Target, the small ribosomal subunit protein bS6 from Clostridia: MNKYESVIIVNPNIDEAGLKALEEKFTGLINENGKVESVENMGKKRLAYEIKKFKEGTYMLFNFEANPDSIKELERVYRITDDVIKFIVVRKED

Starting design, a minibinder of 63 residues: MSRKEKLARARLFAALVYVIATGADRADVSDMTIKDMQDILDEYPRPGSDIYQELKELVKELQ

Predicted starting complex, target first:
Amino acid sequence: MNKYESVIIVNPNIDEAGLKALEEKFTGLINENGKVESVENMGKKRLAYEIKKFKEGTYMLFNFEANPDSIKELERVYRITDDVIKFIVVRKED
Amino acid sequence: MSRKEKLARARLFAALVYVIATGADRADVSDMTIKDMQDILDEYPRPGSDIYQELKELVKELQ
């Protein structure tokens, strides 16, 4: 398993329950083939320019270990989730 | 925040600035240097972005 960091930028208008539901969804998905080490809500931040007409987004950071083969599925699920405005997944070497 | 933690956070923010600016799907940060992050700041100036400003401060602290 490799170490990863992933940030999602979430619709800033989502309520607390919706944000928690997204956190649980992605944590559950990662845990199917890996292990979430931490999740951090980094709060609302101004964007450099509009992304899908949003000028802000709520940033959520996941630190986790996962099988590399599972990263494409995580990215696919991010991509089809409407409230996820933007995402990255970066591999960390240690 | 330790220097190791600052470096990791800076690399993550640099990747965010890069992928947002270029439309890339992924960035490899494993060997990203402080110079690389300064180059990203210089190439993609986004002064209204909170992530950009936080990256700028982290890079300043790391130099």

The site lies mainly on the target's strands, where the nonpolar V7, M42, L61, I88 and V90 sit among charged residues. The binder lays its first helix across this surface, while its strand reaches target E75 and its third helix meets target K45 and R46.

All structures and binding effects here come from calculation, not experiment. Each step makes one change to the parent sequence, the best design so far, and is compared with it.

## Step 1: L12Y

If you make L12Y in this binder, predicted binding goes down sharply. Binder L12, in the first helix, rests against target E5, V7 and L61; with tyrosine, the binder cannot be placed reliably. The larger ring probably does not fit, and leucine stays.

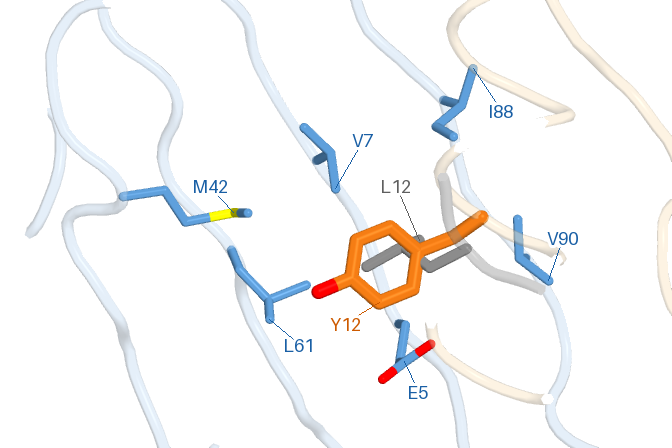
Binder L12Y near target E5, V7 and L61, with the old side chain gray, the new one orange and target residues blue. Only one of the repeated predictions is pictured each time, with dashes for its possible hydrogen bonds; the discussion ignores those that don't recur across predictions.

## Step 2: V19A

The predicted binding outcome for V19A, against the parent sequence, is a large gain. Both side chains touch target I88 from the first helix, but binder D25 now gains a salt bridge to target R79, packing against F87 and a backbone hydrogen bond with V89. The smaller residue may let the neighboring loop settle closer. V19A is carried forward.

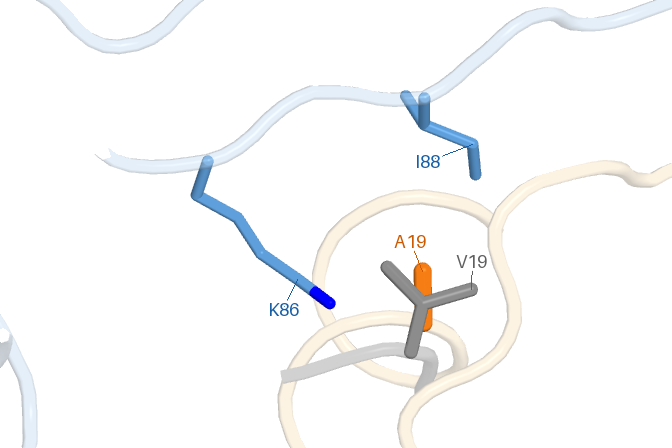
Binder V19A beside target K86 and I88.

## Step 3: D28W

The D28W variant shows much poorer computed binding and is dropped. On the binder's strand, D28 both lies against target R91 and forms a salt bridge with it. Tryptophan keeps only the packing. Binder R11 also loses its salt bridge to target E93, and binder V29 its backbone hydrogen bond with R91.

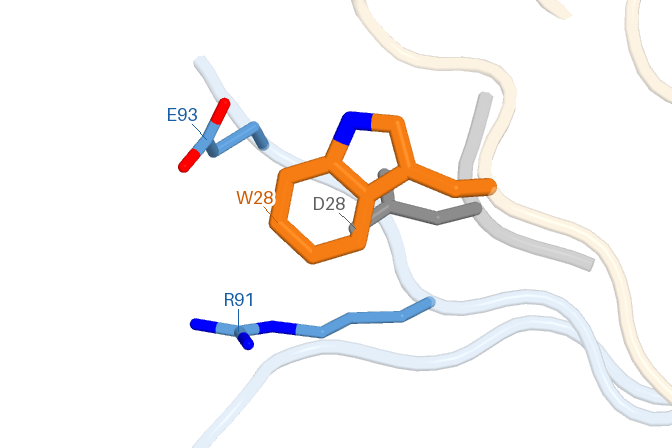
Binder D28W with target R91 and E93.

## Step 4: A27M

A27M improves predicted binding and joins the parent sequence. This strand position keeps its backbone hydrogen bonds with target V89 and R91, while the adjacent binder R26 shifts its packing from target E75 to V89. The strand may sit more snugly, though no new contact by methionine itself explains the gain.

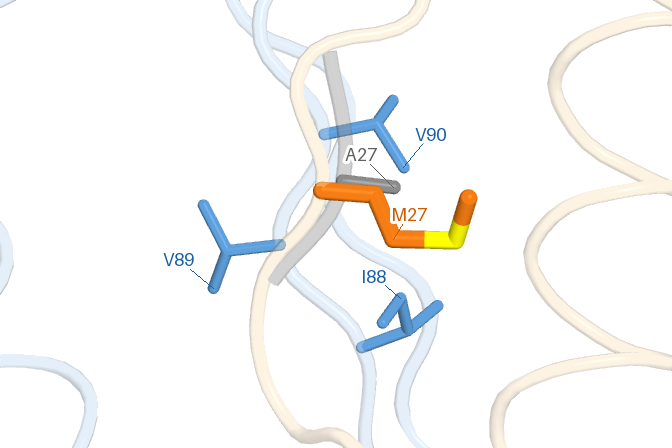
Binder A27M alongside target I88, V89 and V90.

## Step 5: L12K

If you make L12K, modelled binding falls steeply. Leucine's packing against target E5, V7 and L61 gives way to a complex with no dependable arrangement. Lysine could in principle pair with E5, but burying its charge beside V7 and L61 likely costs more. Leucine is retained.

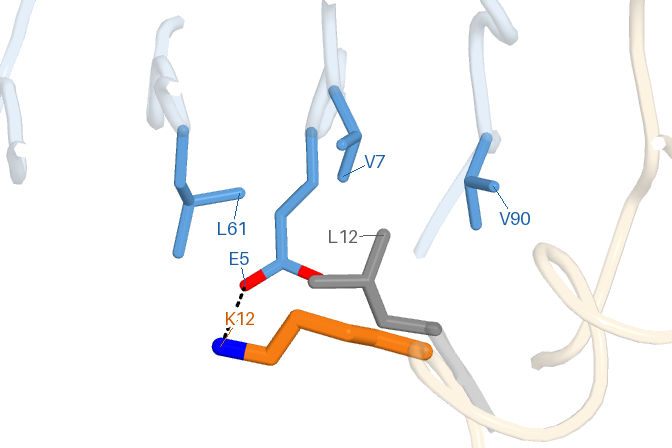
Binder L12K near target E5, V7, L61 and V90.

## Step 6: D28L

For D28L, the computed outcome is a large loss, so aspartate stays. Leucine still touches target R91 but cannot form the salt bridge, and the bridge from binder R11 to target E93 also disappears. Since leucine is much smaller than tryptophan, the missing charge is a likelier common cause than bulk.

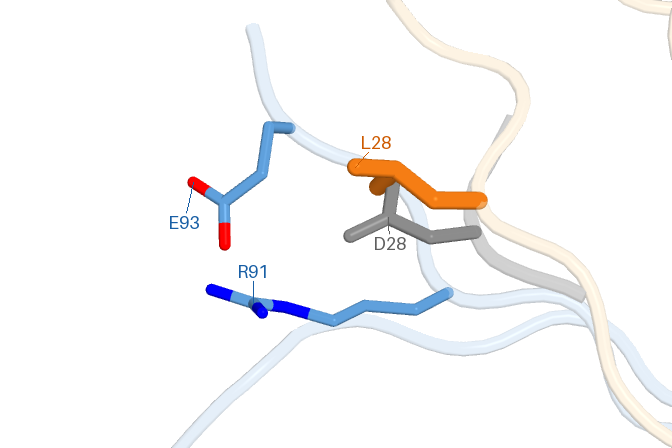
Binder D28L with target R91 and E93.

## Step 7: L12E

The L12E variant shows far poorer predicted binding and is set aside. Again, no trustworthy complex emerges once leucine leaves target E5, V7 and L61. With tyrosine and both charges faring badly, this spot appears to need a nonpolar side chain of moderate size.

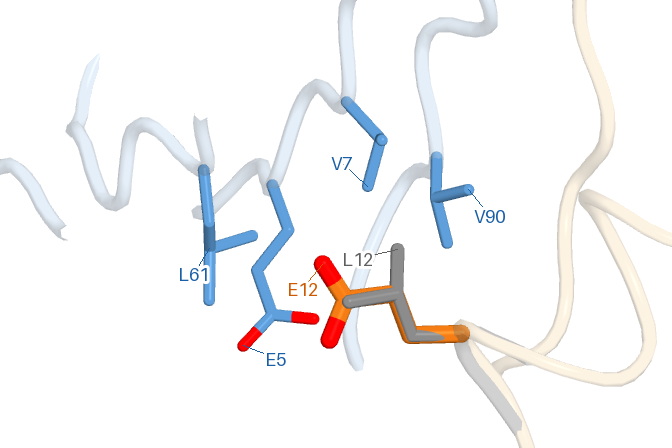
Binder L12E near target E5, V7, L61 and V90.

## Step 8: D28W

D28W, now on a parent sequence carrying M27, greatly weakens modelled binding and is dropped again. Packing on target R91 survives without the salt bridge. This time binder L16 also loses target Y59, and binder I20 loses target K86. The secondary losses vary, but every replacement of D28 breaks the bridge to R91.

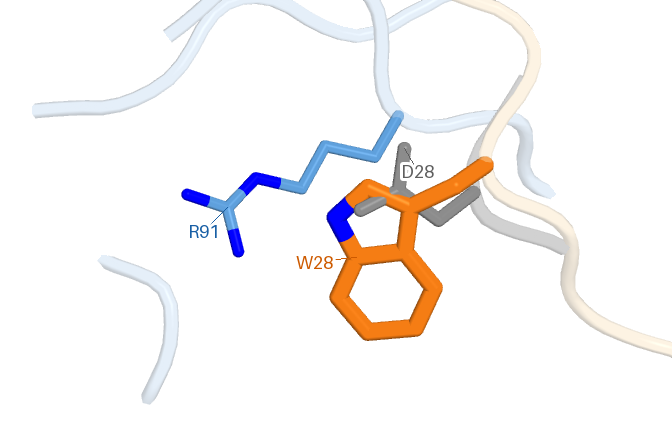
Binder D28W beside target R91.

## Step 9: F13L

If you make F13L, predicted binding stays about where it was. Binder F13, in the first helix, lies against target M42, whereas leucine only grazes it. Close packing here seems to contribute little. The parent sequence keeps F13.

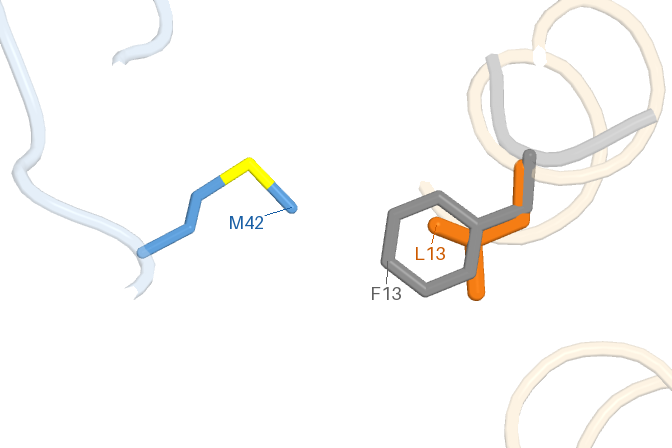
Binder F13L beside target M42.

## Step 10: I51F

The expected binding outcome for I51F is a large loss. From the third helix, binder I51 touches target K45 and Y59. Phenylalanine keeps only Y59, and a new contact between binder L12 and target V90 does not compensate. The flat ring probably suits this space less well than branched isoleucine, which stays.

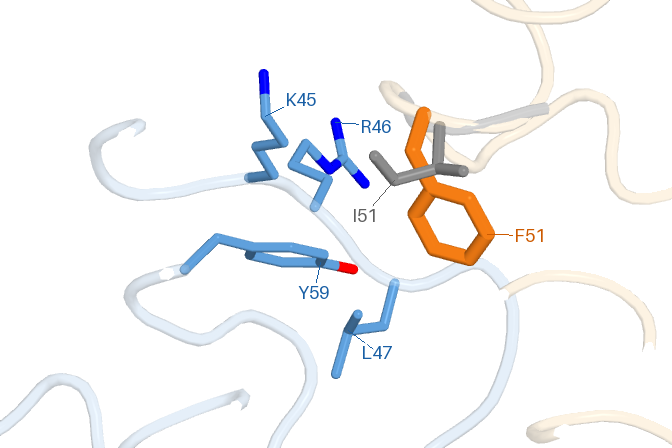
Binder I51F among target K45, R46, L47 and Y59.

## Step 11: L16V

The L16V variant shows essentially unchanged computed binding and is not adopted. Binder L16 reaches from the first helix to target V7, Y59 and I88; the shorter valine reaches only V7. The other two contacts appear dispensable in this setting.

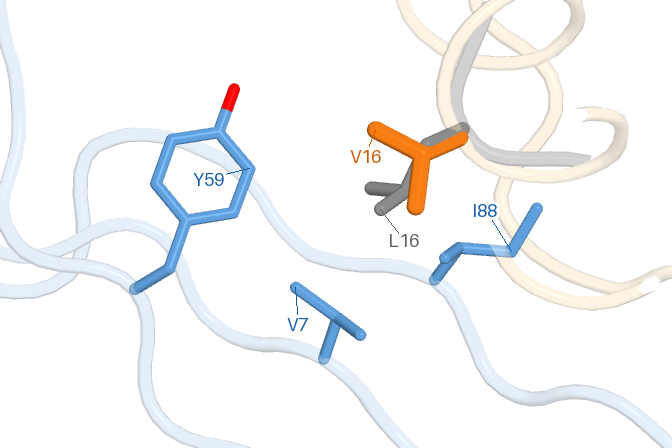
Binder L16V with target V7, Y59 and I88.

## Step 12: D25G

D25G severely weakens predicted binding. Glycine in this binder loop preserves the backbone hydrogen bond with target V89 but gives up the salt bridge to R79 and the packing against F87. Those side-chain contacts probably anchor the loop, which glycine may also make more flexible. D25 remains.

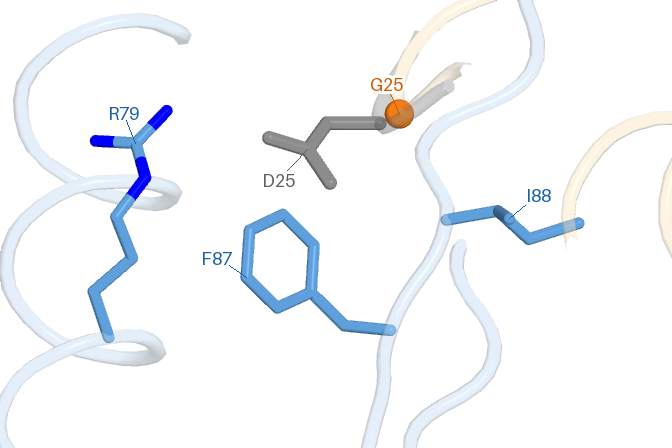
Binder D25G near target R79, F87 and I88.

## Step 13: A8H

If you make A8H, modelled binding goes down, so alanine stays. At this first-helix position, either residue only brushes target E5. The contacts do not explain the loss.

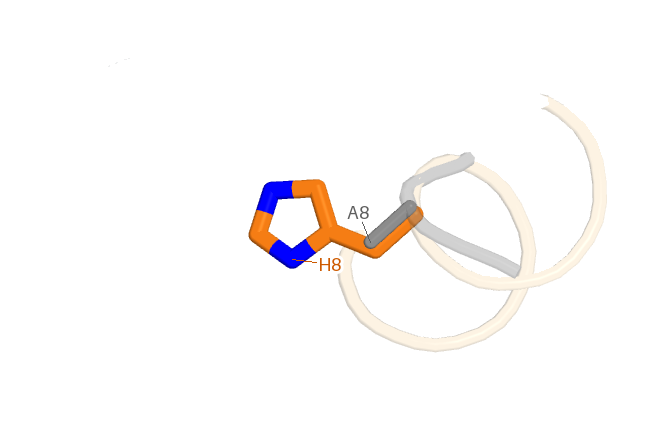
Binder A8H, with no target residue close enough to be drawn.

## Step 14: S49I

The predicted outcome for S49I is a wash, and serine is kept. This loop residue trades target A48 for L47 and E50. Binder R46 gains a salt bridge to target E50, and binder L12 meets target V90. Meanwhile, binder I20 leaves target Y49 and K86 for the target's I51. The gains and losses plausibly cancel.

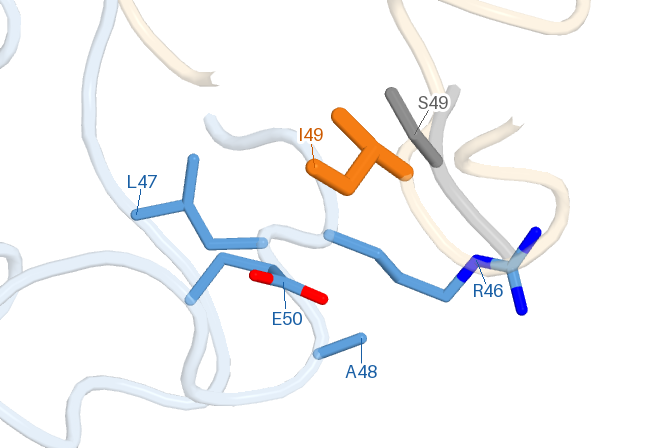
Binder S49I near target R46, L47, A48 and E50.

## Step 15: I20E

The I20E variant shows better computed binding and becomes the parent sequence. In the first helix, I20 touches target Y49 and K86, and its backbone hydrogen bonds to Y49. Glutamate retains only the Y49 packing, and binder L16 loses target Y59. These losses do not account for the gain; attraction to the positive K86 might, although no salt bridge is seen.

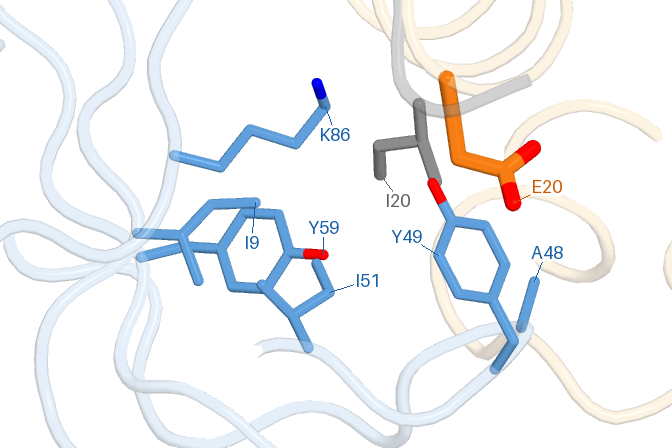
Binder I20E with nearby target residues, including Y49, Y59 and K86.

## Step 16: S30A

S30A has no appreciable effect on predicted binding. Serine and alanine both rest against target E93 from a binder loop, suggesting that the hydroxyl adds little. S30 stays.

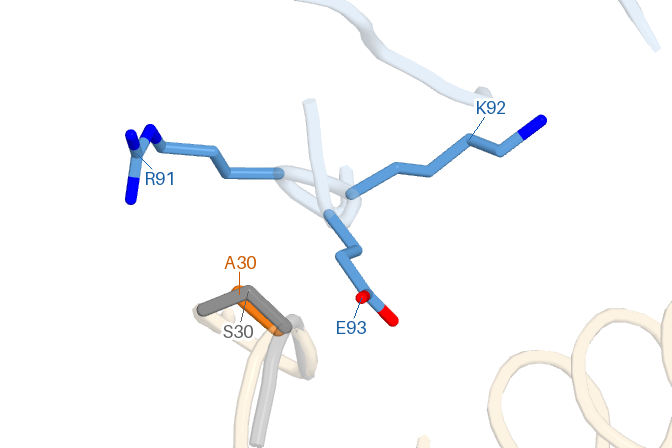
Binder S30A beside target R91, K92 and E93.

## Step 17: F13Y

If you make F13Y, binding is expected to hold roughly steady. Tyrosine meets target M42 as phenylalanine does, which, together with F13L, suggests a tolerant position. The change is not carried forward.

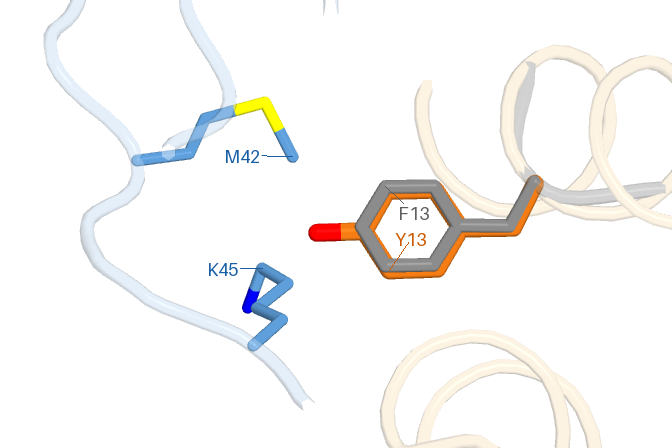
Binder F13Y with target M42 and K45.

## What the target asks of a binder

The best design combines V19A, A27M and I20E, and its predicted binding is far better than that of the start.

Final sequence: MSRKEKLARARLFAALVYAEATGADRMDVSDMTIKDMQDILDEYPRPGSDIYQELKELVKELQ

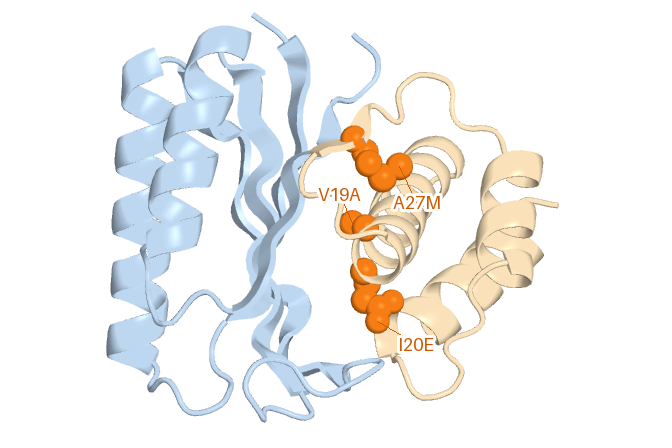
The final complex, with the target pale blue, the binder pale orange and the side chains that differ from the start as orange spheres.

The predictions favor closely fitted aliphatic side chains at three binder positions: leucine at 12 against target E5, V7 and L61, a small alanine at 19 against target I88, and isoleucine at 51 against target K45 and Y59.

They also favor aspartates at binder 25 and 28, paired with target R79 and R91. Between them, position 27 makes backbone hydrogen bonds with target V89 and R91, and methionine there is preferred to alanine. Glutamate is preferred to isoleucine at binder 20, for reasons that remain uncertain.

The changes to avoid, by these predictions, are charge or tyrosine at binder 12, phenylalanine at 51, histidine at 8, and removal of either aspartate. Binder positions 13, 16, 30 and 49 tolerate the alternatives tried, with no clear computed gain.